Tuning a minibinder against GemA

The target is the regulatory protein GemA from Hyphomicrobiales.

Target sequence: MVRKSKKQRNAEQRIRQQKNRDMARECKRPTRDDIARTLLWQMIVTAEGRANREAFLAKLRDEVVVQLVRQGFDRKESKAVFEAIASKYRADQPPFRIKRHLHNTVPANTVNQ

Starting binder sequence: NREERNERRLEAMRKEAEEKMKALKEKIKEKKEKGEGEDEEELDELEEQVEQAQELFDVLMDQYDSGEMDVEDAIQLVSLFLFRLDFILSLLQ

Co-folded model of the target and the binder:
Amino acid sequence: MVRKSKKQRNAEQRIRQQKNRDMARECKRPTRDDIARTLLWQMIVTAEGRANREAFLAKLRDEVVVQLVRQGFDRKESKAVFEAIASKYRADQPPFRIKRHLHNTVPANTVNQ
Amino acid sequence: NREERNERRLEAMRKEAEEKMKALKEKIKEKKEKGEGEDEEELDELEEQVEQAQELFDVLMDQYDSGEMDVEDAIQLVSLFLFRLDFILSLLQ
Repeated sequence: MVRKSKKQRNAEQRIRQQKNRDMARECKRPTRDDIARTLLWQMIVTAEGRANREAFLAKLRDEVVVQLVRQGFDRKESKAVFEAIASKYRADQPPFRIKRHLHNTVPANTVNQ
Repeated sequence: NREERNERRLEAMRKEAEEKMKALKEKIKEKKEKGEGEDEEELDELEEQVEQAQELFDVLMDQYDSGEMDVEDAIQLVSLFLFRLDFILSLLQ
């Protein structure tokens, strides 16, 4: 019989959680939600000031809403929220600054430090 | 199995994204070399958008490669990323 005590499982989990917190703190690592928010902003502002903006945003909205409905969200509310967000975003006001350096032969790498 | 299929799908999408970003950079460079002056500002804006896209893609793949993001989340984000790249490419036609 293979038995890991509850105490062993909890201890192993605590070690993993502490290691993850330590690395995240030191690297200032973004979460999935940070990346998703940045991507959403970039997509919405891609067509800013261009004639086909509304067609592009409608296609983006429809793809996002389909996936939201699959998760159980209401279609009409999902469309309304997307449209409200799209009306707010501007290219000259990014939600955050990306501190990514080109990784060449020099030491600049945001992950390994 | 499902995880292996997702990993192969993501790898194919990753290669597609890298190829599209390279093609966009080359197309913008080509247009700037042939460019008449009045398109230069638009090409500079598109070049900046491709650079921002490259930077975000590198962060996204780093999160997946490090294990911070599972393969299903990565597939969803890369598919939206590819949708954006296709739009930028259409602006360069």

Every structure and change in binding described here is a prediction, not a measurement.

In trial 1, M69L+D73W is predicted to weaken binding. In the starting design, binder residues Met69, in a loop, and Asp73, in helix 3, both rest against target Arg32, and Asp73 forms a salt bridge with it. The variant cannot be placed on the target with confidence. Trading a charge partner for a bulky tryptophan is a plausible cause, though either mutation could contribute. The starting design remains the parent, the best design so far and the one the next trial builds on.

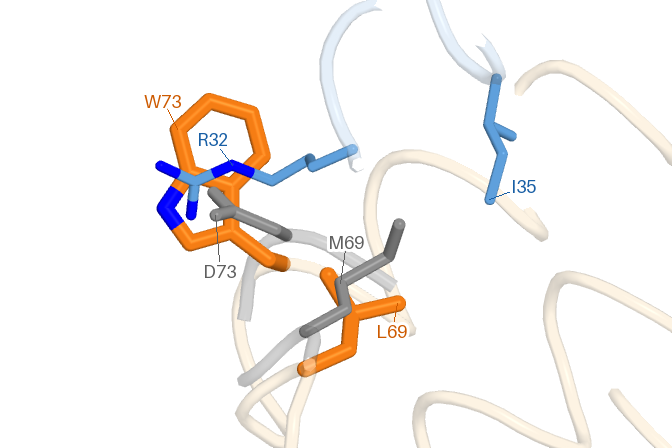
M69L+D73W beside target Arg32 and Ile35, with old side chains in gray, new ones in orange and target residues in blue. The close-ups each come from a single predicted structure, whose polar contacts are dashed; a bond that most other predictions lack is treated as absent in the text.

In trial 2, Q63N+R84L is neither a gain nor a loss in predicted binding. The shorter Asn63, in binder helix 2, stays against target Ile35 and adds a hydrogen bond to the backbone of target Pro30. In helix 3, Leu84 still touches target Gln42, Met43 and Thr46 but cannot make the arginine's hydrogen bonds to Gln42 and Thr46. Gains and losses may cancel, and the parent is kept.

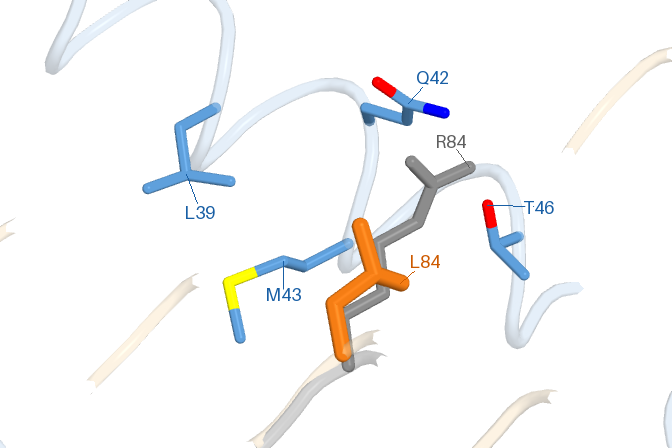
R84L with target Leu39, Gln42, Met43 and Thr46, the old binder overlaid on the new pose.

The E45W+L56I variant of trial 3 is predicted to bind far less strongly than the parent. Both positions lie in binder helix 2, where Glu45 forms a salt bridge with target Arg50 and Leu56 sits against target Thr38 and Leu39. No reliable complex emerges for the variant, so the lost charge and the altered hydrophobic shape are both suspects. Neither mutation is kept.

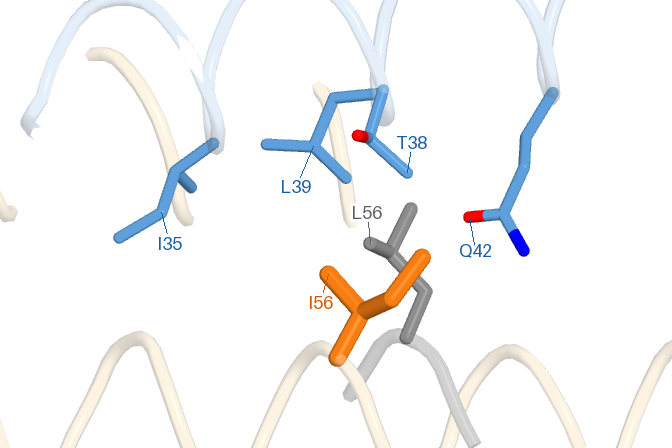
L56I near target Ile35, Thr38, Leu39 and Gln42.

Trial 4 gives the R8A+L91Q variant, which is modelled as a worse binder than the parent. Binder Arg8, in helix 1, has no steady contact with the target, whereas Leu91, in helix 3, lies against target Arg50. This suggests that the polar glutamine is the costlier change, but the variant's placement is too uncertain to show it. The parent stays.

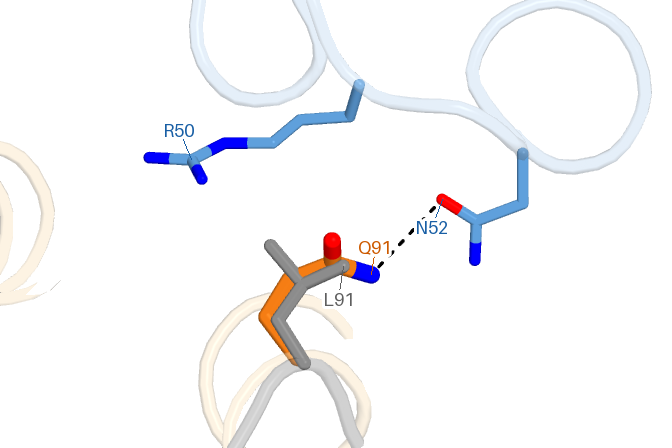
L91Q next to target Arg50 and Asn52.

After S79K+F87Y in trial 5, the predicted affinity is higher. In binder helix 3, Ser79 has no steady partner, but the longer, positive Lys79 forms a salt bridge with target Glu63. Tyr87 keeps the ring's contacts with target Thr46, Ala47, Asn52 and Phe56 and adds a hydrogen bond to the backbone of target Ala51. Either new interaction could account for the gain. Both mutations enter the parent.

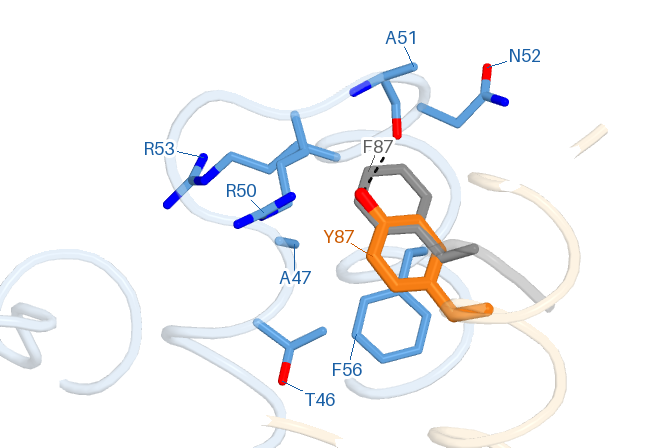
F87Y among target Thr46, Ala47, Arg50, Ala51, Asn52, Arg53 and Phe56.

In trial 6, Q49R+Q52N is expected to make the design a poorer binder. In the parent's helix 2, Gln49 touches and hydrogen bonds to target Thr46, while Gln52 only grazes target Gln42. The variant has no dependable pose. One possible reason is that Arg49 brings a positive charge close to target Arg50. The pair is dropped.

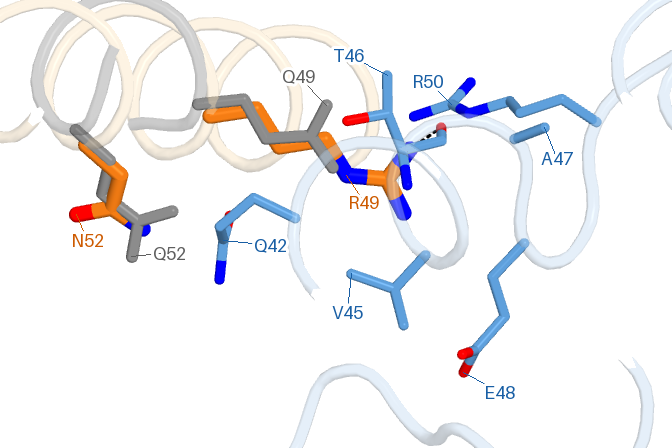
Q49R+Q52N with target Gln42, Val45, Thr46, Ala47, Glu48 and Arg50.

In trial 7, D73M+R84K weakens predicted binding. Binder Met73 loses both the packing and the salt bridge that aspartate makes with target Arg32. Binder Lys84 retains much of the arginine's role, touching target Met43 and hydrogen bonding to Thr46 and the backbone of Gln42. The broken salt bridge looks the likelier cause, although helix 2 also loses contacts and the mutations are not tested apart. The parent is unchanged.

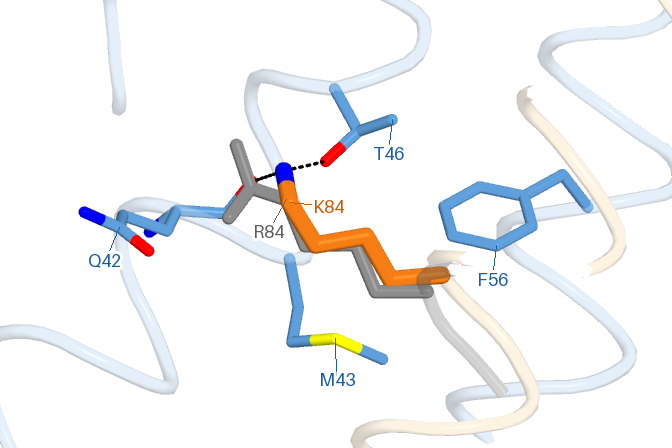
R84K facing target Gln42, Met43, Thr46 and Phe56.

In terms of computed binding, L80I in trial 8 is a step backward. Leu80, in binder helix 3, rests on target Met43, and Ile80 touches both Met43 and target Leu39, so the contacts do not explain the loss. Isoleucine branches closer to the backbone and may fit this helical site less comfortably. Leucine stays, a reminder that an added contact need not mean a better fit.

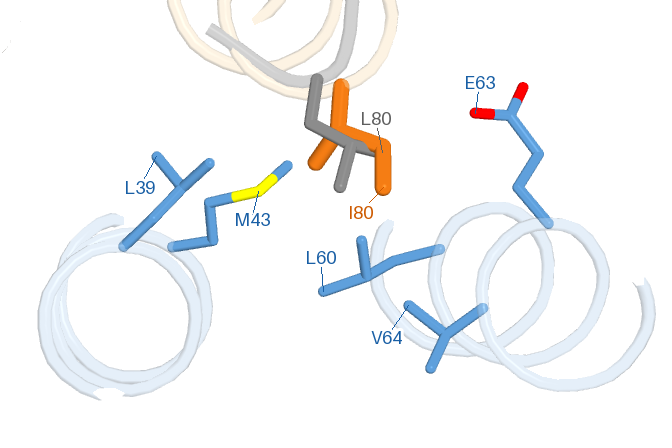
L80I with target Leu39, Met43, Leu60, Glu63 and Val64.

The Q49E variant of trial 9 is predicted to bind more strongly than the parent. Binder Glu49 keeps the hydrogen bond to target Thr46, though not the packing, and gains a salt bridge with target Arg50, while binder Glu42 loses its own bridge to that arginine. Glutamate is nearly the same shape as glutamine, so charge is the likely reason, which also fits the result with arginine in trial 6. Q49E is carried forward.

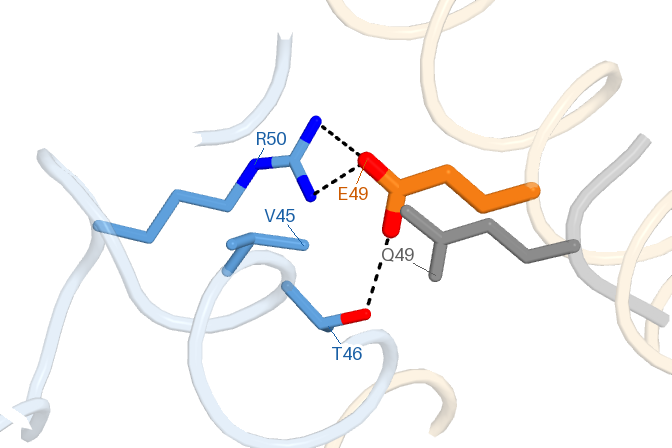
Q49E beside target Val45, Thr46 and Arg50.

In trial 10, the F83W+Y87A variant is computed to be a far worse binder than the parent. In the parent's helix 3, Phe83 lies against target Met43, Phe56, Lys59 and Leu60, and Tyr87 covers target Thr46, Ala47 and Phe56 while bonding to the Ala51 backbone. The variant finds no convincing position on the target. Alanine probably leaves a gap and tryptophan may crowd its site, but their shares are unknown. Both are discarded.

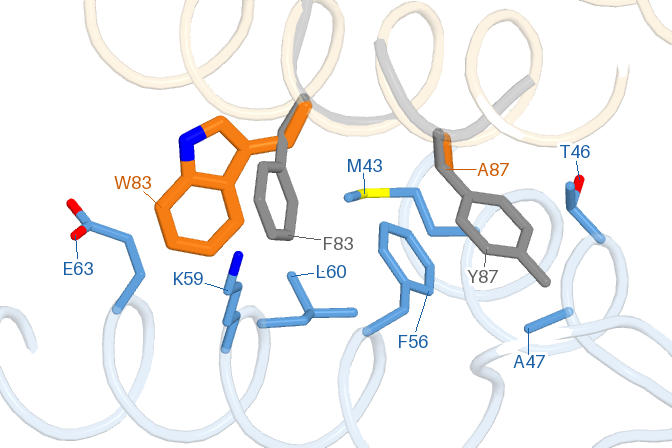
F83W+Y87A overlaid on the parent's pose, with target Met43, Thr46, Ala47, Phe56, Lys59, Leu60 and Glu63.

After E55Y+F81E in trial 11, the predicted affinity is lower. Binder position 55, in helix 2, makes no steady contact with either side chain. In helix 3, Phe81 only brushes target Leu39, whereas Glu81 presses against it. The pose shifts, and binder Arg84 loses its hydrogen bond to target Thr46. A carboxylate against a hydrophobic side chain is usually costly and may be the problem here. The parent is retained.

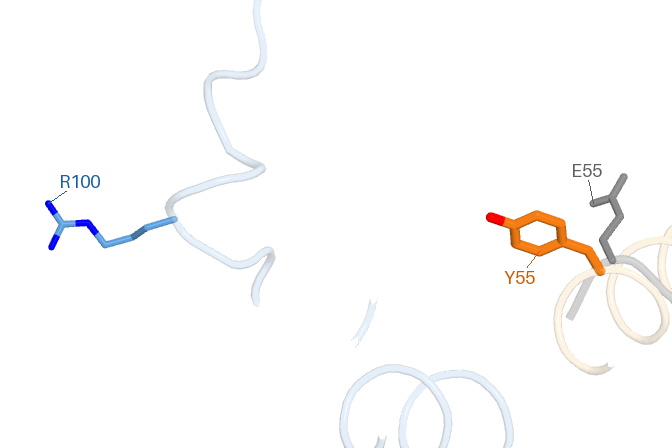
E55Y with target Arg100.

In trial 12, Q63N+R84L returns and is predicted to make the current parent a better binder. Binder Asn63 keeps the contacts that Gln63 now makes with target Pro30 and Ile35, and Leu84 gives up the arginine's hydrogen bonds while packing against target Gln42, Met43 and Thr46. The pose shifts: binder Glu49 gains contacts with target Gln42 and Thr46, binder Glu42 regains target Arg50, and binder Glu68 loses its salt bridge to target Arg29. Since the same pair is neutral in trial 2, its value appears to depend on the mutations adopted in between. Both join the parent.

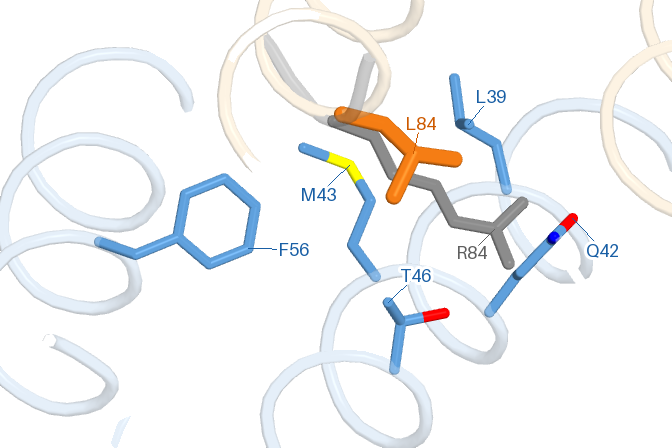
R84L with target Leu39, Gln42, Met43, Thr46 and Phe56, the old binder overlaid on the new pose.

In trial 13, L91K greatly weakens predicted binding. Binder Leu91 nestles against target Arg50 and Ala51, and with lysine there the complex can no longer be modelled confidently. This mutation stands alone, so the position clearly matters. Lost hydrophobic packing, perhaps compounded by repulsion from Arg50, is the likely reason. Leucine stays.

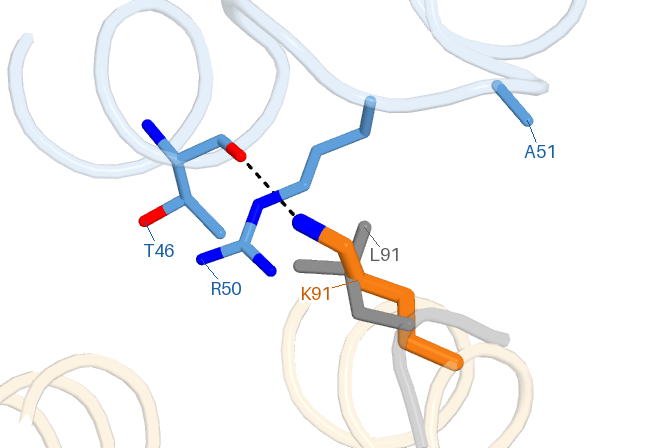
L91K near target Thr46, Arg50 and Ala51.

For predicted binding, D44E+Y87F in trial 14 is a step back from the parent. Binder position 44, in helix 2, has no steady target contact before or after. Phe87 keeps the ring's packing but loses the hydrogen bond to the backbone of target Ala51, and the bridge from binder Glu42 to target Arg50 also goes. Together with trial 5, this suggests that the tyrosine hydroxyl helps, although neither trial isolates it. The pair is rejected.

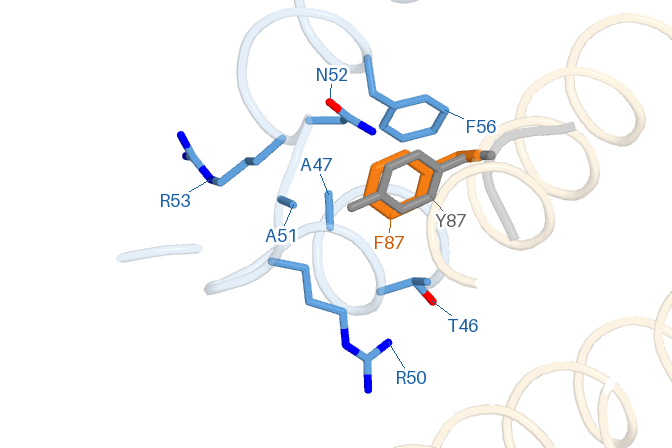
Y87F among target Thr46, Ala47, Arg50, Ala51, Asn52, Arg53 and Phe56.

The E48Q+L91D variant of trial 15 is expected to bind far less strongly than the parent. Binder position 48, in helix 2, makes no steady contact either way. Asp91 forms a salt bridge with target Arg50 but gives up leucine's packing against Arg50 and Ala51, and binder Glu42 and Glu45 lose their bridges to that arginine. With neutral, positive and negative replacements all faring poorly, position 91 seems to need a hydrophobic side chain. The parent stays.

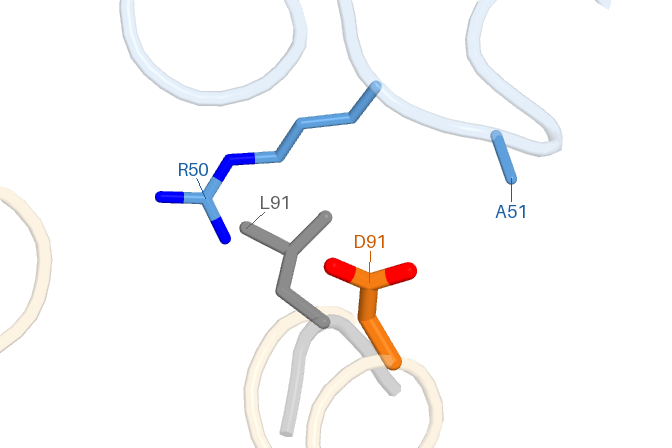
L91D beside target Arg50 and Ala51.

In trial 16, the E51D+D62E variant is predicted to be about as good a binder as the parent. Both swaps preserve charge in binder helix 2. Position 51 has no steady contact before or after, and position 62 loses only a glancing touch with target Arg29. These sites probably contribute little, and the mutations are not adopted.

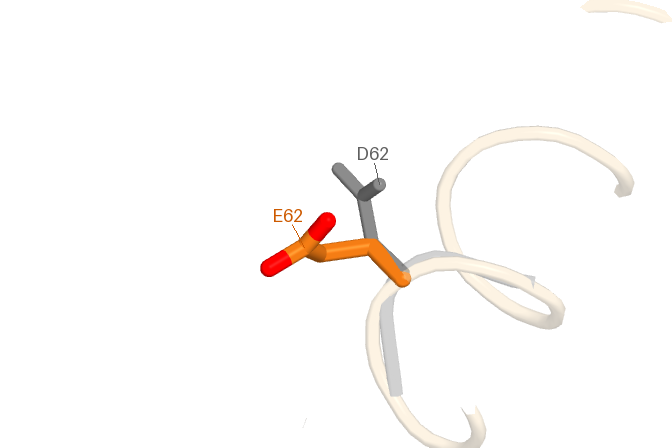
D62E with the old binder overlaid on the new pose and no target residue close enough to draw.

After L77Q in trial 17, the computed affinity is about the same. Leu77, in binder helix 3, touches target Ala36, and Gln77 does too. Unlike position 91, this site appears to tolerate a polar side chain. The parent keeps its leucine.

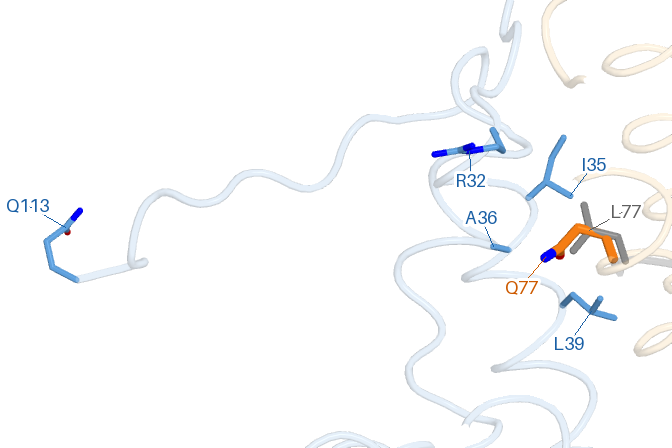
L77Q with target Arg32, Ile35, Ala36, Leu39 and Gln113.

In trial 18, K22A+F83M is predicted to make the design a better binder. Binder position 22, in helix 1, has no steady target contact in either form. Phe83 touches target Lys59 and Glu63 in this parent, whereas Met83 touches Lys59 and the hydrophobic Leu60. Binder Leu80 and Phe81 also settle against target Leu39. The flexible methionine may let helix 3 seat more closely, though a contribution from K22A cannot be excluded. Both are kept.

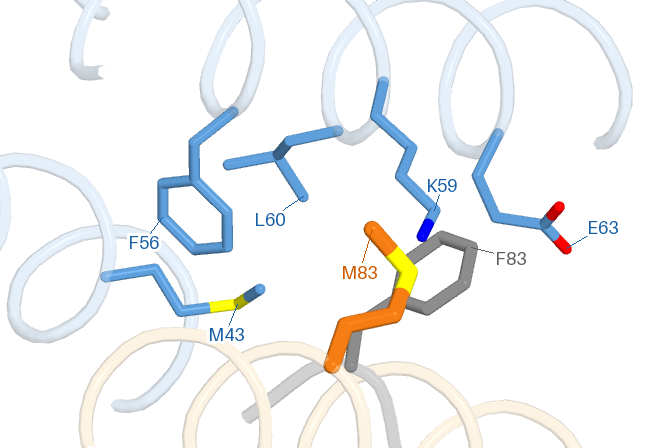
F83M among target Met43, Phe56, Lys59, Leu60 and Glu63.

The best design overall carries K22A+Q49E+Q63N+S79K+F83M+R84L+F87Y. It is predicted to bind far better than the starting design, and its interface is modelled with confidence.

Final binder sequence: NREERNERRLEAMRKEAEEKMAALKEKIKEKKEKGEGEDEEELDELEEEVEQAQELFDVLMDNYDSGEMDVEDAIQLVKLFLMLLDYILSLLQ

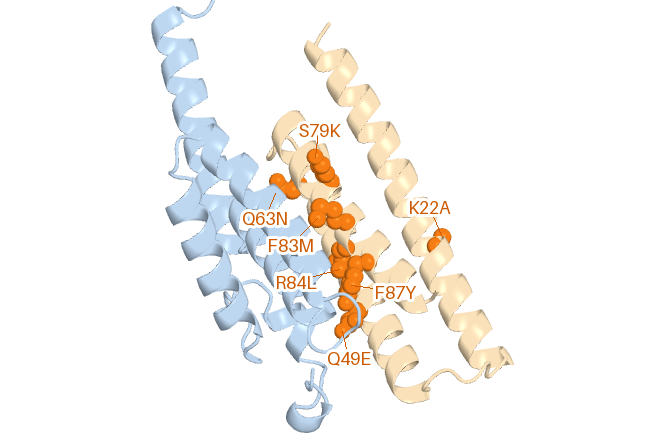
The whole final complex, with the target in pale blue, the binder in pale orange and side chains that differ from the start as orange spheres.

Against this target, the predictions favor a largely hydrophobic face on binder helices 2 and 3. Binder Leu56, Val59 and Leu60 cover the target patch of Ile35, Thr38 and Leu39. Along helix 3, they favor leucine over isoleucine at position 80 against target Met43, a flexible methionine at 83 against target Lys59 and Leu60, a tyrosine at 87 that both packs and reaches the backbone of target Ala51, and leucine at 91 against target Arg50 and Ala51. Leu84 paired with Asn63 is favored once Glu49, Lys79 and Tyr87 are present.

Around that face, the predictions favor complementary charges: binder Glu42, Glu45 and Glu49 for target Arg50, binder Asp73 for target Arg32, and binder Lys79 for target Glu63. The evidence is most direct for binder positions 49, 80 and 91, each tested alone; the other preferences rest on paired mutations or modelled contacts. The predictions argue against a polar or charged residue at 91, even one that makes a salt bridge. Less directly, they argue against a positive charge at 49, a carboxylate at 81, removing the acids at 45 or 73, and enlarging position 83 while stripping the ring from 87.